# A nanobody against a Paenibacillus helix-turn-helix protein

The target is an HTH cro/C1-type domain-containing protein from Paenibacillus, possibly one domain of it: MRVTRGRCLLQDWIDSKGWTQAEYAKRSGRPKRIISHFCNNERVMKPEDEYAASLIFDCRMEDLHEWIVVQDDKE

The starting binder is a nanobody (VHH): QVQLVETGGGLVQPGGSLRLSCAASGFTLRFYDMGWARQVPGKGLEWVSYIRPSGRARYQDSVKGRFTISRDNAKSTVYLQMNSLKPEDTAVYYCATVQKDDSGDPYFDSWGQGTQVTVSS

Folding the sequences together gives this model.
């Protein structure tokens, strides 16, 4: 089985609250520039960033990205 | 264009069951808190239940144990299973997106047209 991280969904979560990236930056304690980079896939969120987002949005850490799962043939 | 369409209402005897459905379009359901509210004749609008993206649900005390909210993000649909219905459950039921105000209290943001539930002998 192979797993690849897809698109970052942070902007979708921010939009679902009616927030700006600046509002999320304030709530997460991260600079707005870093939040913008996450949302534009210019920077990969660290586990700490994913966990903070999961607490803020009340979702799972894995809900911050799309995931591509490819099953290999059985042996 | 956000659109919420409620179905599944009707006339039922006390003790009966109904399942309400809310079809959502114009937005991606998986990211939103969703809920049900009802307009009880003579009593105004009251919240019934809401469900977080994680699936964690909350219920008004008067329906706890009898009603179950659920979501199917793949079908863009929210459900309310209503069991052991009572005459006081008679109302127009609305599906809505849920937001929180500055005090952290939930409020309903975008609304459907509603579906009538009548519980009567």

The site combines the target's helical residues Asp12, Trp13, Asp15, Ser16, Lys17, Arg27, Phe57 and Asp63 with its loop residues Leu9, Asp58, Cys59 and Arg60. Numbering runs sequentially along each chain, without an antibody scheme. Every structure and outcome here is computed, and none is measured.

In the nanobody's first binding loop, CDR1, Phe31 rests against the target's Leu9, Asp12 and Trp13 and makes a backbone hydrogen bond to its Ser16, which the nanobody's Tyr32 also touches. Arg30 and Asp33 form salt bridges with the target's Asp63 and Lys17, respectively. In CDR2, Pro53 lies against the target's Trp13, while Arg52 and Arg56 pair with its Asp58. In CDR3, Gln99 hydrogen-bonds to the target's Ser16 backbone.

Each round makes swaps in the nanobody and compares the result with the working design, the best so far.

## CDR3 and the target's Ser16

Problem: What does Gln99Arg + Pro106Ile do in CDR3?

Solution: Predicted binding stays about level, and the working design stands. Arg99 gives up glutamine's hydrogen bond to the target's Ser16 and only grazes its Lys17 and Gly18. Position 106 has no lasting contact either way. Two new links may compensate: the nanobody's Ser54 hydrogen-bonds to the target's Asp58, and its Asp102 pairs with the target's Arg27.

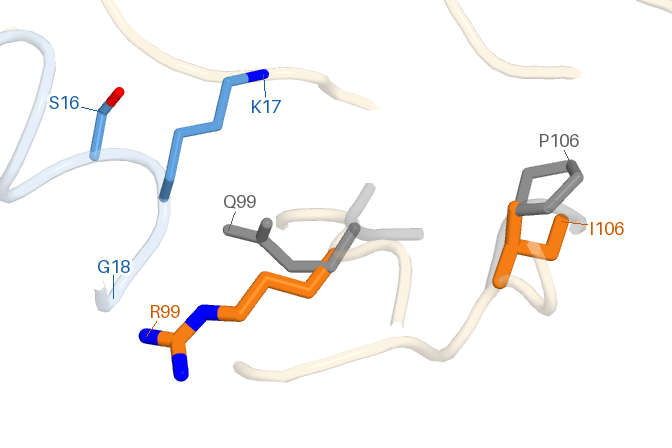
Gln99Arg + Pro106Ile near the target's Ser16, Lys17 and Gly18, with old side chains gray, new ones orange and target residues blue. Each close-up shows one of several predicted models, with close polar atoms joined by dashes; the text follows the consensus of the predictions, so the two can differ.

## CDR1 and CDR2 around the target's Trp13

Problem: How does Phe31Ile + Arg56Lys fare?

Solution: The pair is predicted to diminish binding sharply and is dropped. No reliable pose emerges, so new contacts are unknown. Branched isoleucine may fit the target's Leu9 and Trp13 less well than a flat ring, or lysine may poorly replace arginine beside its Asp58.

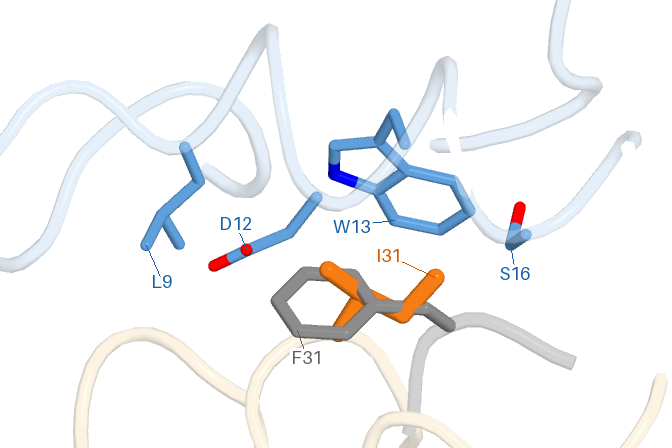
Phe31Ile beside the target's Leu9, Asp12, Trp13 and Ser16.

Problem: What if Arg56Lys comes with a CDR1 neighbor, as Tyr32Ser + Arg56Lys?

Solution: This too is predicted to diminish binding greatly, with no dependable pose, and is discarded. Serine removes the ring that lay against the target's Ser16. Arg56Lys is common to both setbacks, but is never tested alone.

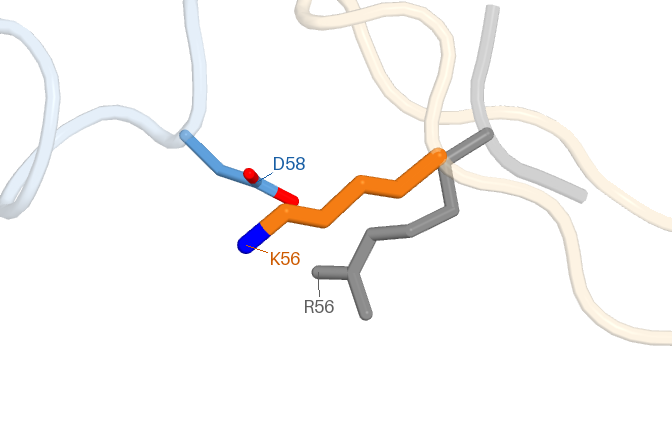
Arg56Lys beside the target's Asp58.

Problem: Both residues that touch the target's Trp13 change in Phe31Tyr + Pro53Val. What follows?

Solution: Binding is predicted to diminish steeply, and the pair is set aside. The model cannot place this variant with confidence. Tyrosine adds a hydroxyl at a largely nonpolar patch, while valine removes proline's backbone constraint. Either could disturb the fit.

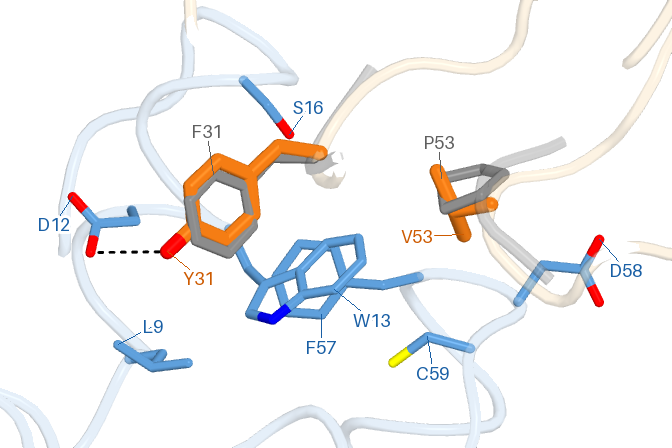
Phe31Tyr + Pro53Val amid the target's Leu9, Trp13, Phe57 and Asp58.

Problem: What about Phe31Ile + Arg56Thr?

Solution: Again the swaps are predicted to diminish binding greatly, yield no trustworthy pose and are not kept. Short, neutral threonine cannot form a salt bridge with the target's Asp58, but Ile31 is also back, so the cause stays unresolved.

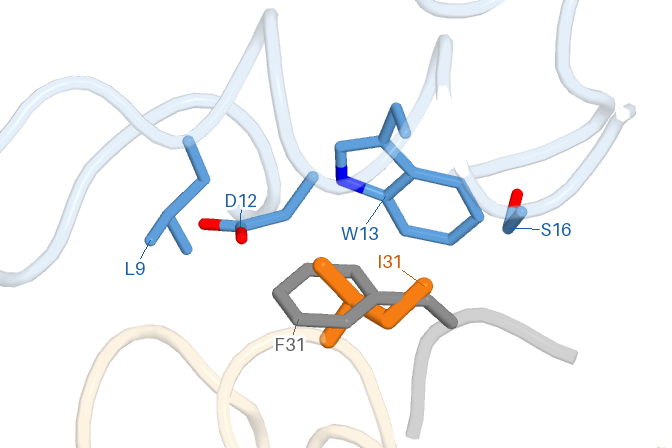
Phe31Ile against the target's Leu9, Asp12, Trp13 and Ser16.

Problem: How does the interface respond to Phe31Met + Arg52Tyr?

Solution: Binding is predicted to hold roughly steady, so the working design stays. Met31 retains all of phenylalanine's contacts, perhaps because its flexible, nonpolar chain molds to the same surface. Tyr52 still leans on the target's Asp58 but loses the salt bridge. The nanobody's Ser54 gains hydrogen bonds to that aspartate, including one between backbones, which may offset the loss.

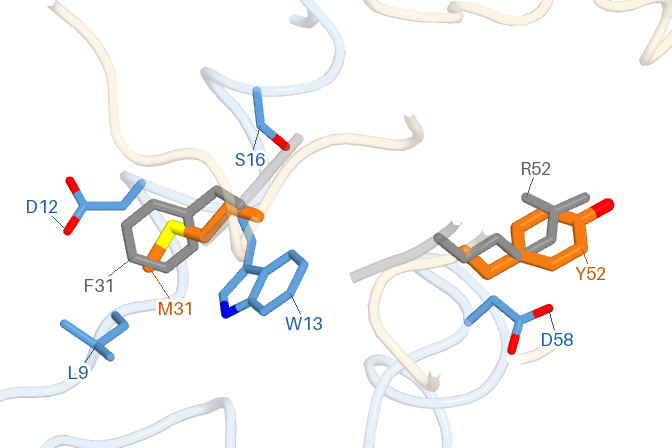
Phe31Met + Arg52Tyr with the target's Leu9, Trp13, Ser16 and Asp58.

Problem: What happens with Tyr32Gln + Arg52His?

Solution: The combination is predicted to diminish binding markedly and is left behind, with no firm pose. The previous variant coped without position 52's salt bridge to the target's Asp58. That casts some suspicion on losing the Tyr32 ring, although histidine could bring its own difficulties.

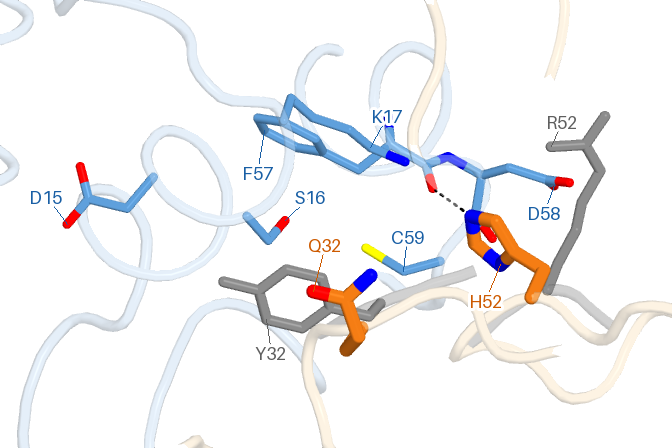
Tyr32Gln + Arg52His near the target's Ser16, Lys17 and Asp58.

Problem: Where does Phe31Trp + Arg56Gln lead?

Solution: It is predicted to diminish binding by a wide margin and is not adopted. Without a credible pose, the reasons are guesses: tryptophan may be too bulky beside the target's Trp13, and glutamine removes a charge that paired with its Asp58.

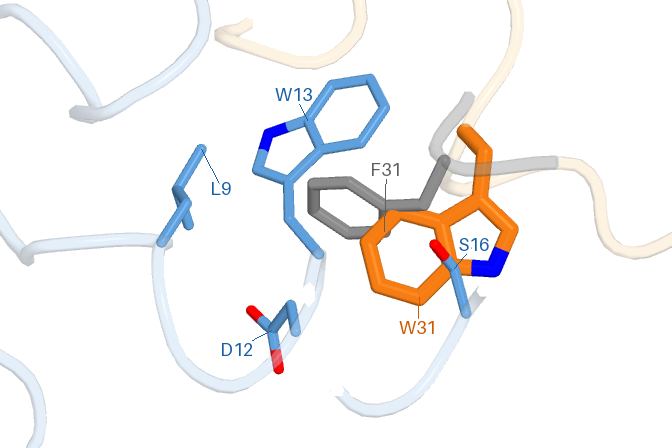
Phe31Trp next to the target's Leu9, Asp12, Trp13 and Ser16.

## The target's Asp58 loop and its surroundings

Problem: What does Arg52Asp + Arg58Tyr do in the nanobody's CDR2?

Solution: The pair is predicted to boost binding and becomes the working design. Asp52 still touches the target's Asp58, but a salt bridge turns into a meeting of like charges. The nanobody's Arg56 also loses its bridge to that residue, and its Asp33 now sits near it. Position 58 of the nanobody has no stable contact before or after.

Charge alone would suggest the opposite outcome. However, the nanobody's Pro53 now rests on the target's Asp58, and its Ser54 forms a backbone-to-backbone hydrogen bond there. A closer loop fit may outweigh the repulsion, though neither swap can take sole credit.

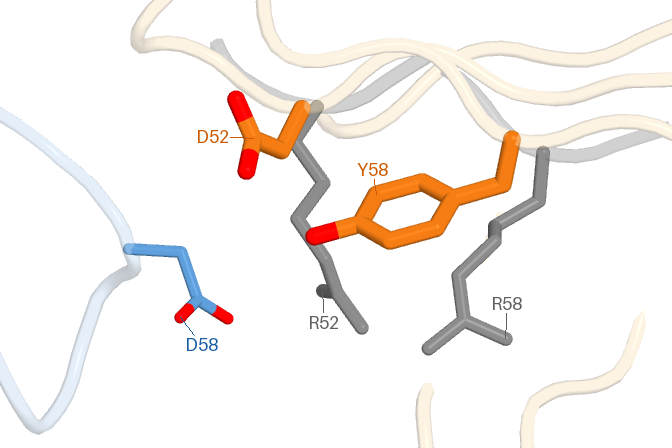
Arg52Asp + Arg58Tyr with the target's Asp58.

Problem: On this new background, how does Ser54Gly + Gln99Arg perform?

Solution: Binding is predicted to diminish severely, no convincing pose appears, and the pair is dropped. Glycine removes a side chain beside the target's Cys59, and arginine replaces the hydrogen-bond partner of its Ser16. Gln99Arg was tolerated in round 1, so any cost it carries seems to depend on context.

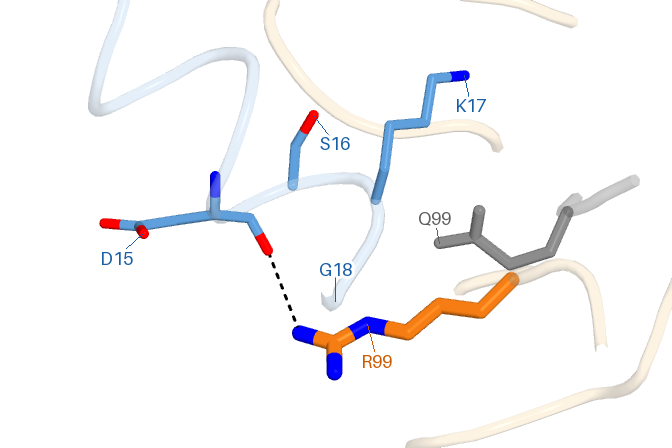
Gln99Arg near the target's Asp15, Ser16, Lys17 and Gly18.

Problem: And with a different partner, as Ser54Gly + Ala57Thr?

Solution: These swaps are predicted to boost binding, and both enter the working design. Gly54 loses serine's contact with the target's Cys59 but keeps the backbone bond to its Asp58, which needs no side chain. Neither Ala57 nor Thr57 of the nanobody steadily touches the target. The contacts do not explain the gain, though a more comfortable loop shape might. Glycine's success here suggests that Arg99 contributed to the previous setback.

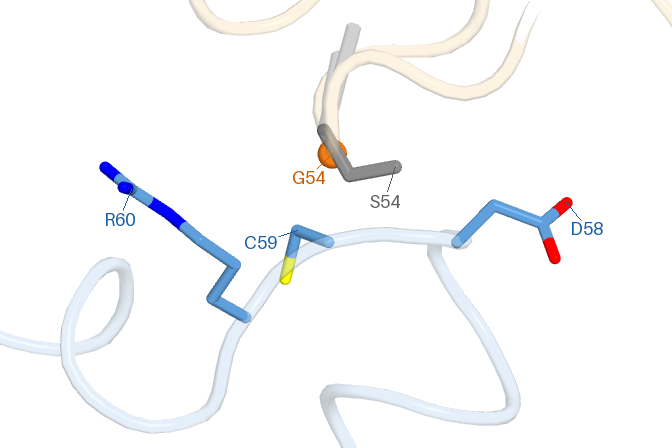
Ser54Gly beside the target's Asp58, Cys59 and Arg60.

Problem: What is the effect of Asp33Ser alone, in CDR1?

Solution: It is predicted to boost binding and is carried forward. Asp33 had a salt bridge with the target's Lys17 but also lay near its negative Asp58. Ser33 makes no lasting contact, and the nanobody's Pro53 now reaches the target's Cys59. Relieving the repulsion plausibly matters more than keeping the bridge.

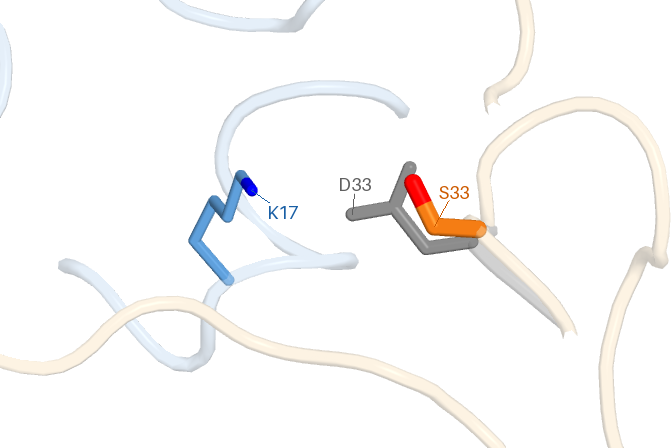
Asp33Ser near the target's Lys17.

## The patch around the target's Leu9 and Trp13

Problem: What does Phe31Arg do by itself?

Solution: This single swap is predicted to diminish binding drastically and is rejected. Arginine could in principle pair with the target's Asp12, yet no reliable pose forms. A charged group probably suits the Leu9 and Trp13 surface of the target much less than phenylalanine does.

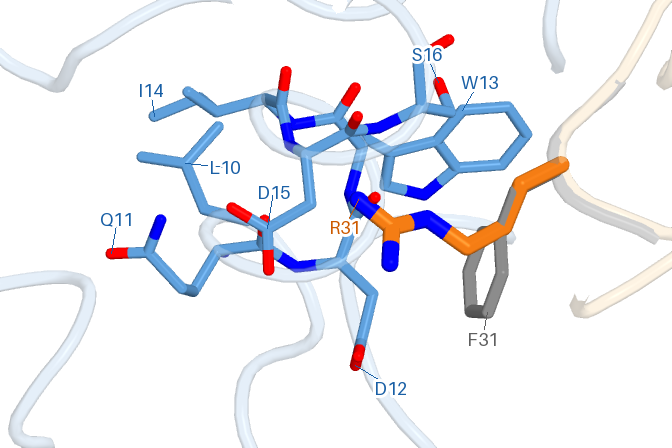
Phe31Arg, laid onto the earlier design's pose, near the target's Asp12, Trp13 and Ser16.

Problem: Does the picture change with Phe31Arg + Pro53Tyr?

Solution: The pair is likewise predicted to diminish binding greatly, lacks a dependable pose and is discarded. Tyrosine might crowd proline's place against the target's Trp13, Asp58 and Cys59, but Arg31 alone already causes a large drop.

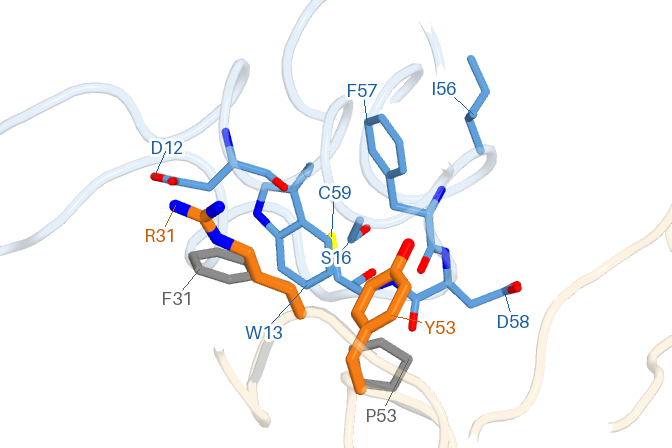
Phe31Arg + Pro53Tyr, laid onto the earlier design's pose, near the target's Trp13, Phe57, Asp58 and Cys59.

Problem: What comes of Phe31His + Asp52Arg, which restores the original residue 52?

Solution: Binding is predicted to diminish sharply, and the working design stands. The pose is too uncertain to show whether arginine regains its bridge to the target's Asp58. Histidine, smaller and more polar than phenylalanine, may cover the target's Trp13 poorly, but the two effects cannot be separated.

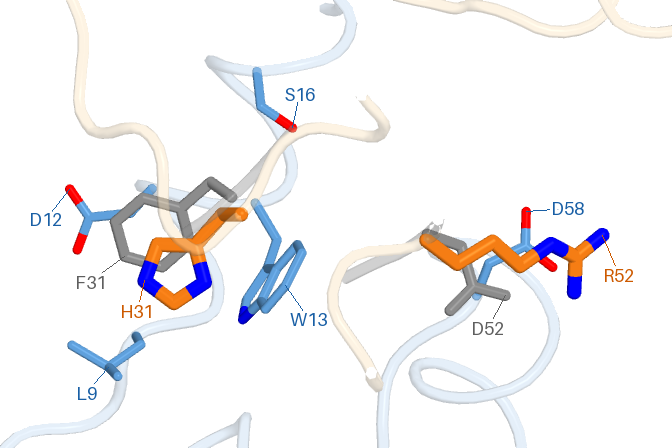
Phe31His + Asp52Arg, laid onto the earlier design's pose, with the target's Leu9, Trp13 and Asp58.

Problem: How does Phe31Leu + Lys100Gly, spanning CDR1 and CDR3, turn out?

Solution: It is predicted to diminish binding heavily, gives no firm pose and is not kept. In the working design, Lys100 forms a salt bridge with the target's Asp58, which glycine cannot supply. Leucine also changes the shape presented to the target's Leu9 and Trp13.

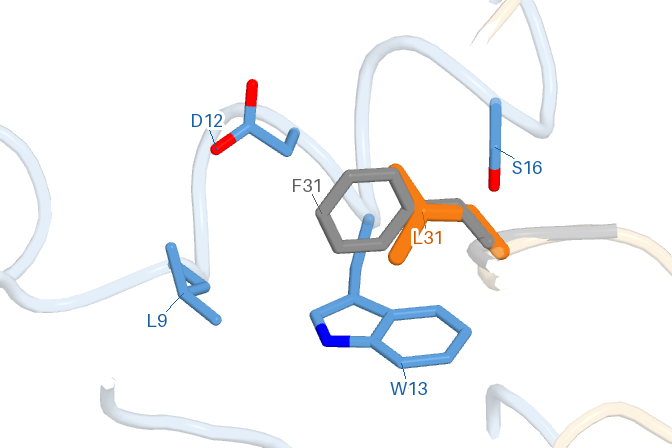
Phe31Leu, laid onto the earlier design's pose, beside the target's Leu9, Asp12, Trp13 and Ser16.

Problem: What does Pro53Phe do on its own?

Solution: The swap is predicted to diminish binding greatly and is dropped, with no trustworthy pose. Proline fits against the target's Trp13, Asp58 and Cys59 while restraining CDR2. Valine and tyrosine also appeared in much poorer variants, consistent with a need for proline's compact ring.

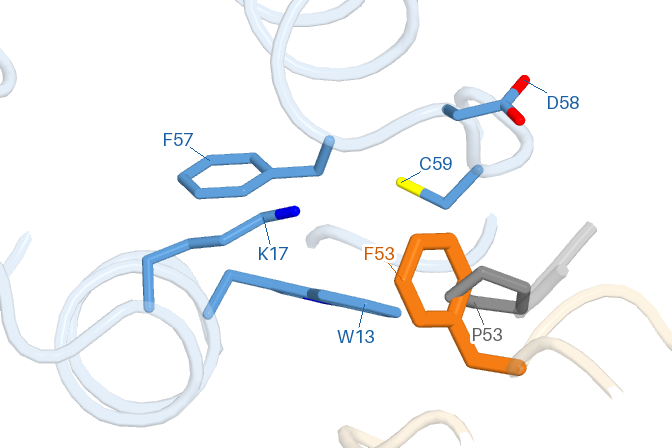
Pro53Phe among the target's Trp13, Phe57, Asp58 and Cys59.

Problem: What about Phe31Leu without a second swap?

Solution: Leucine alone is predicted to diminish binding steeply, so Phe31 stays. No credible pose emerges even with Lys100 intact. Being nonpolar is apparently not enough: a flat ring, or perhaps methionine's unbranched chain, may follow the target's Leu9 and Trp13 better than branched leucine.

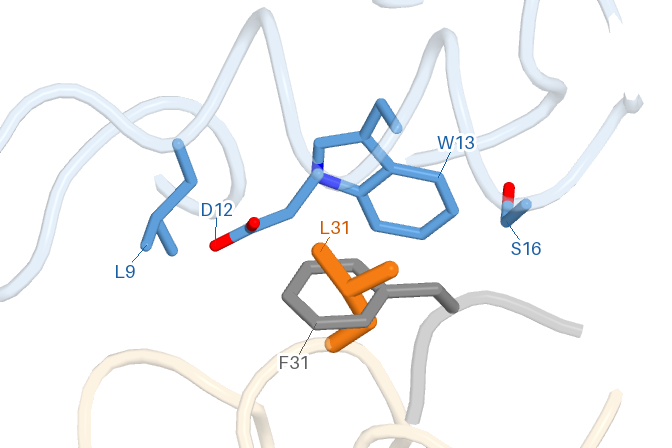
Phe31Leu against the target's Leu9, Asp12, Trp13 and Ser16.

## What this target wants

The best design, from round 12, carries Asp33Ser + Arg52Asp + Ser54Gly + Ala57Thr + Arg58Tyr: QVQLVETGGGLVQPGGSLRLSCAASGFTLRFYSMGWARQVPGKGLEWVSYIDPGGRTYYQDSVKGRFTISRDNAKSTVYLQMNSLKPEDTAVYYCATVQKDDSGDPYFDSWGQGTQVTVSS

Together, these swaps are predicted to boost binding greatly over the start, and the modelled interface is confident.

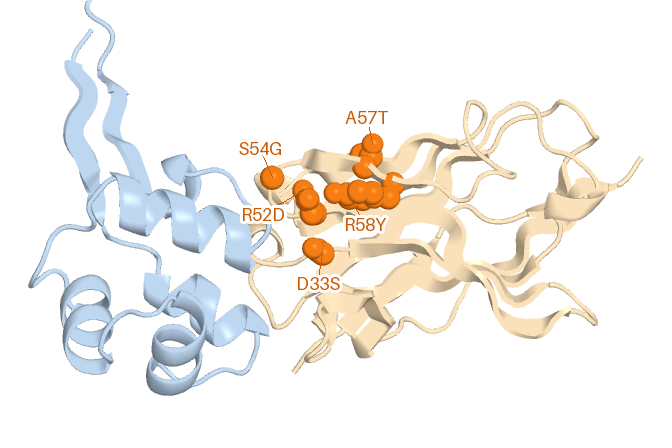
The whole final complex, with the target pale blue, the nanobody pale orange and side chains that differ from the start as orange spheres.

The predictions favor phenylalanine at nanobody position 31, against the target's Leu9, Asp12 and Trp13, and proline at 53, against its Trp13, Asp58 and Cys59. They disfavor arginine or leucine at 31 and phenylalanine at 53, each tested alone. Methionine is the only tolerated alternative at 31, seen in one paired swap. The nanobody's Tyr32 ring and Gln99 amide both meet the target's Ser16 and look worth keeping, on less direct evidence.

At the target's Asp58, the predictions favor close backbone contact from CDR2, with Asp52 and Gly54, each introduced alongside another swap. Position 33 does better with neutral serine than with a second nearby acid. The final salt bridges come from CDR3: Lys100 pairs with the target's Asp58, and Asp102 with its Arg27. Avoid preserving every starting salt bridge on principle, since the predictions favor designs that trade several of them for what appears to be a better fit.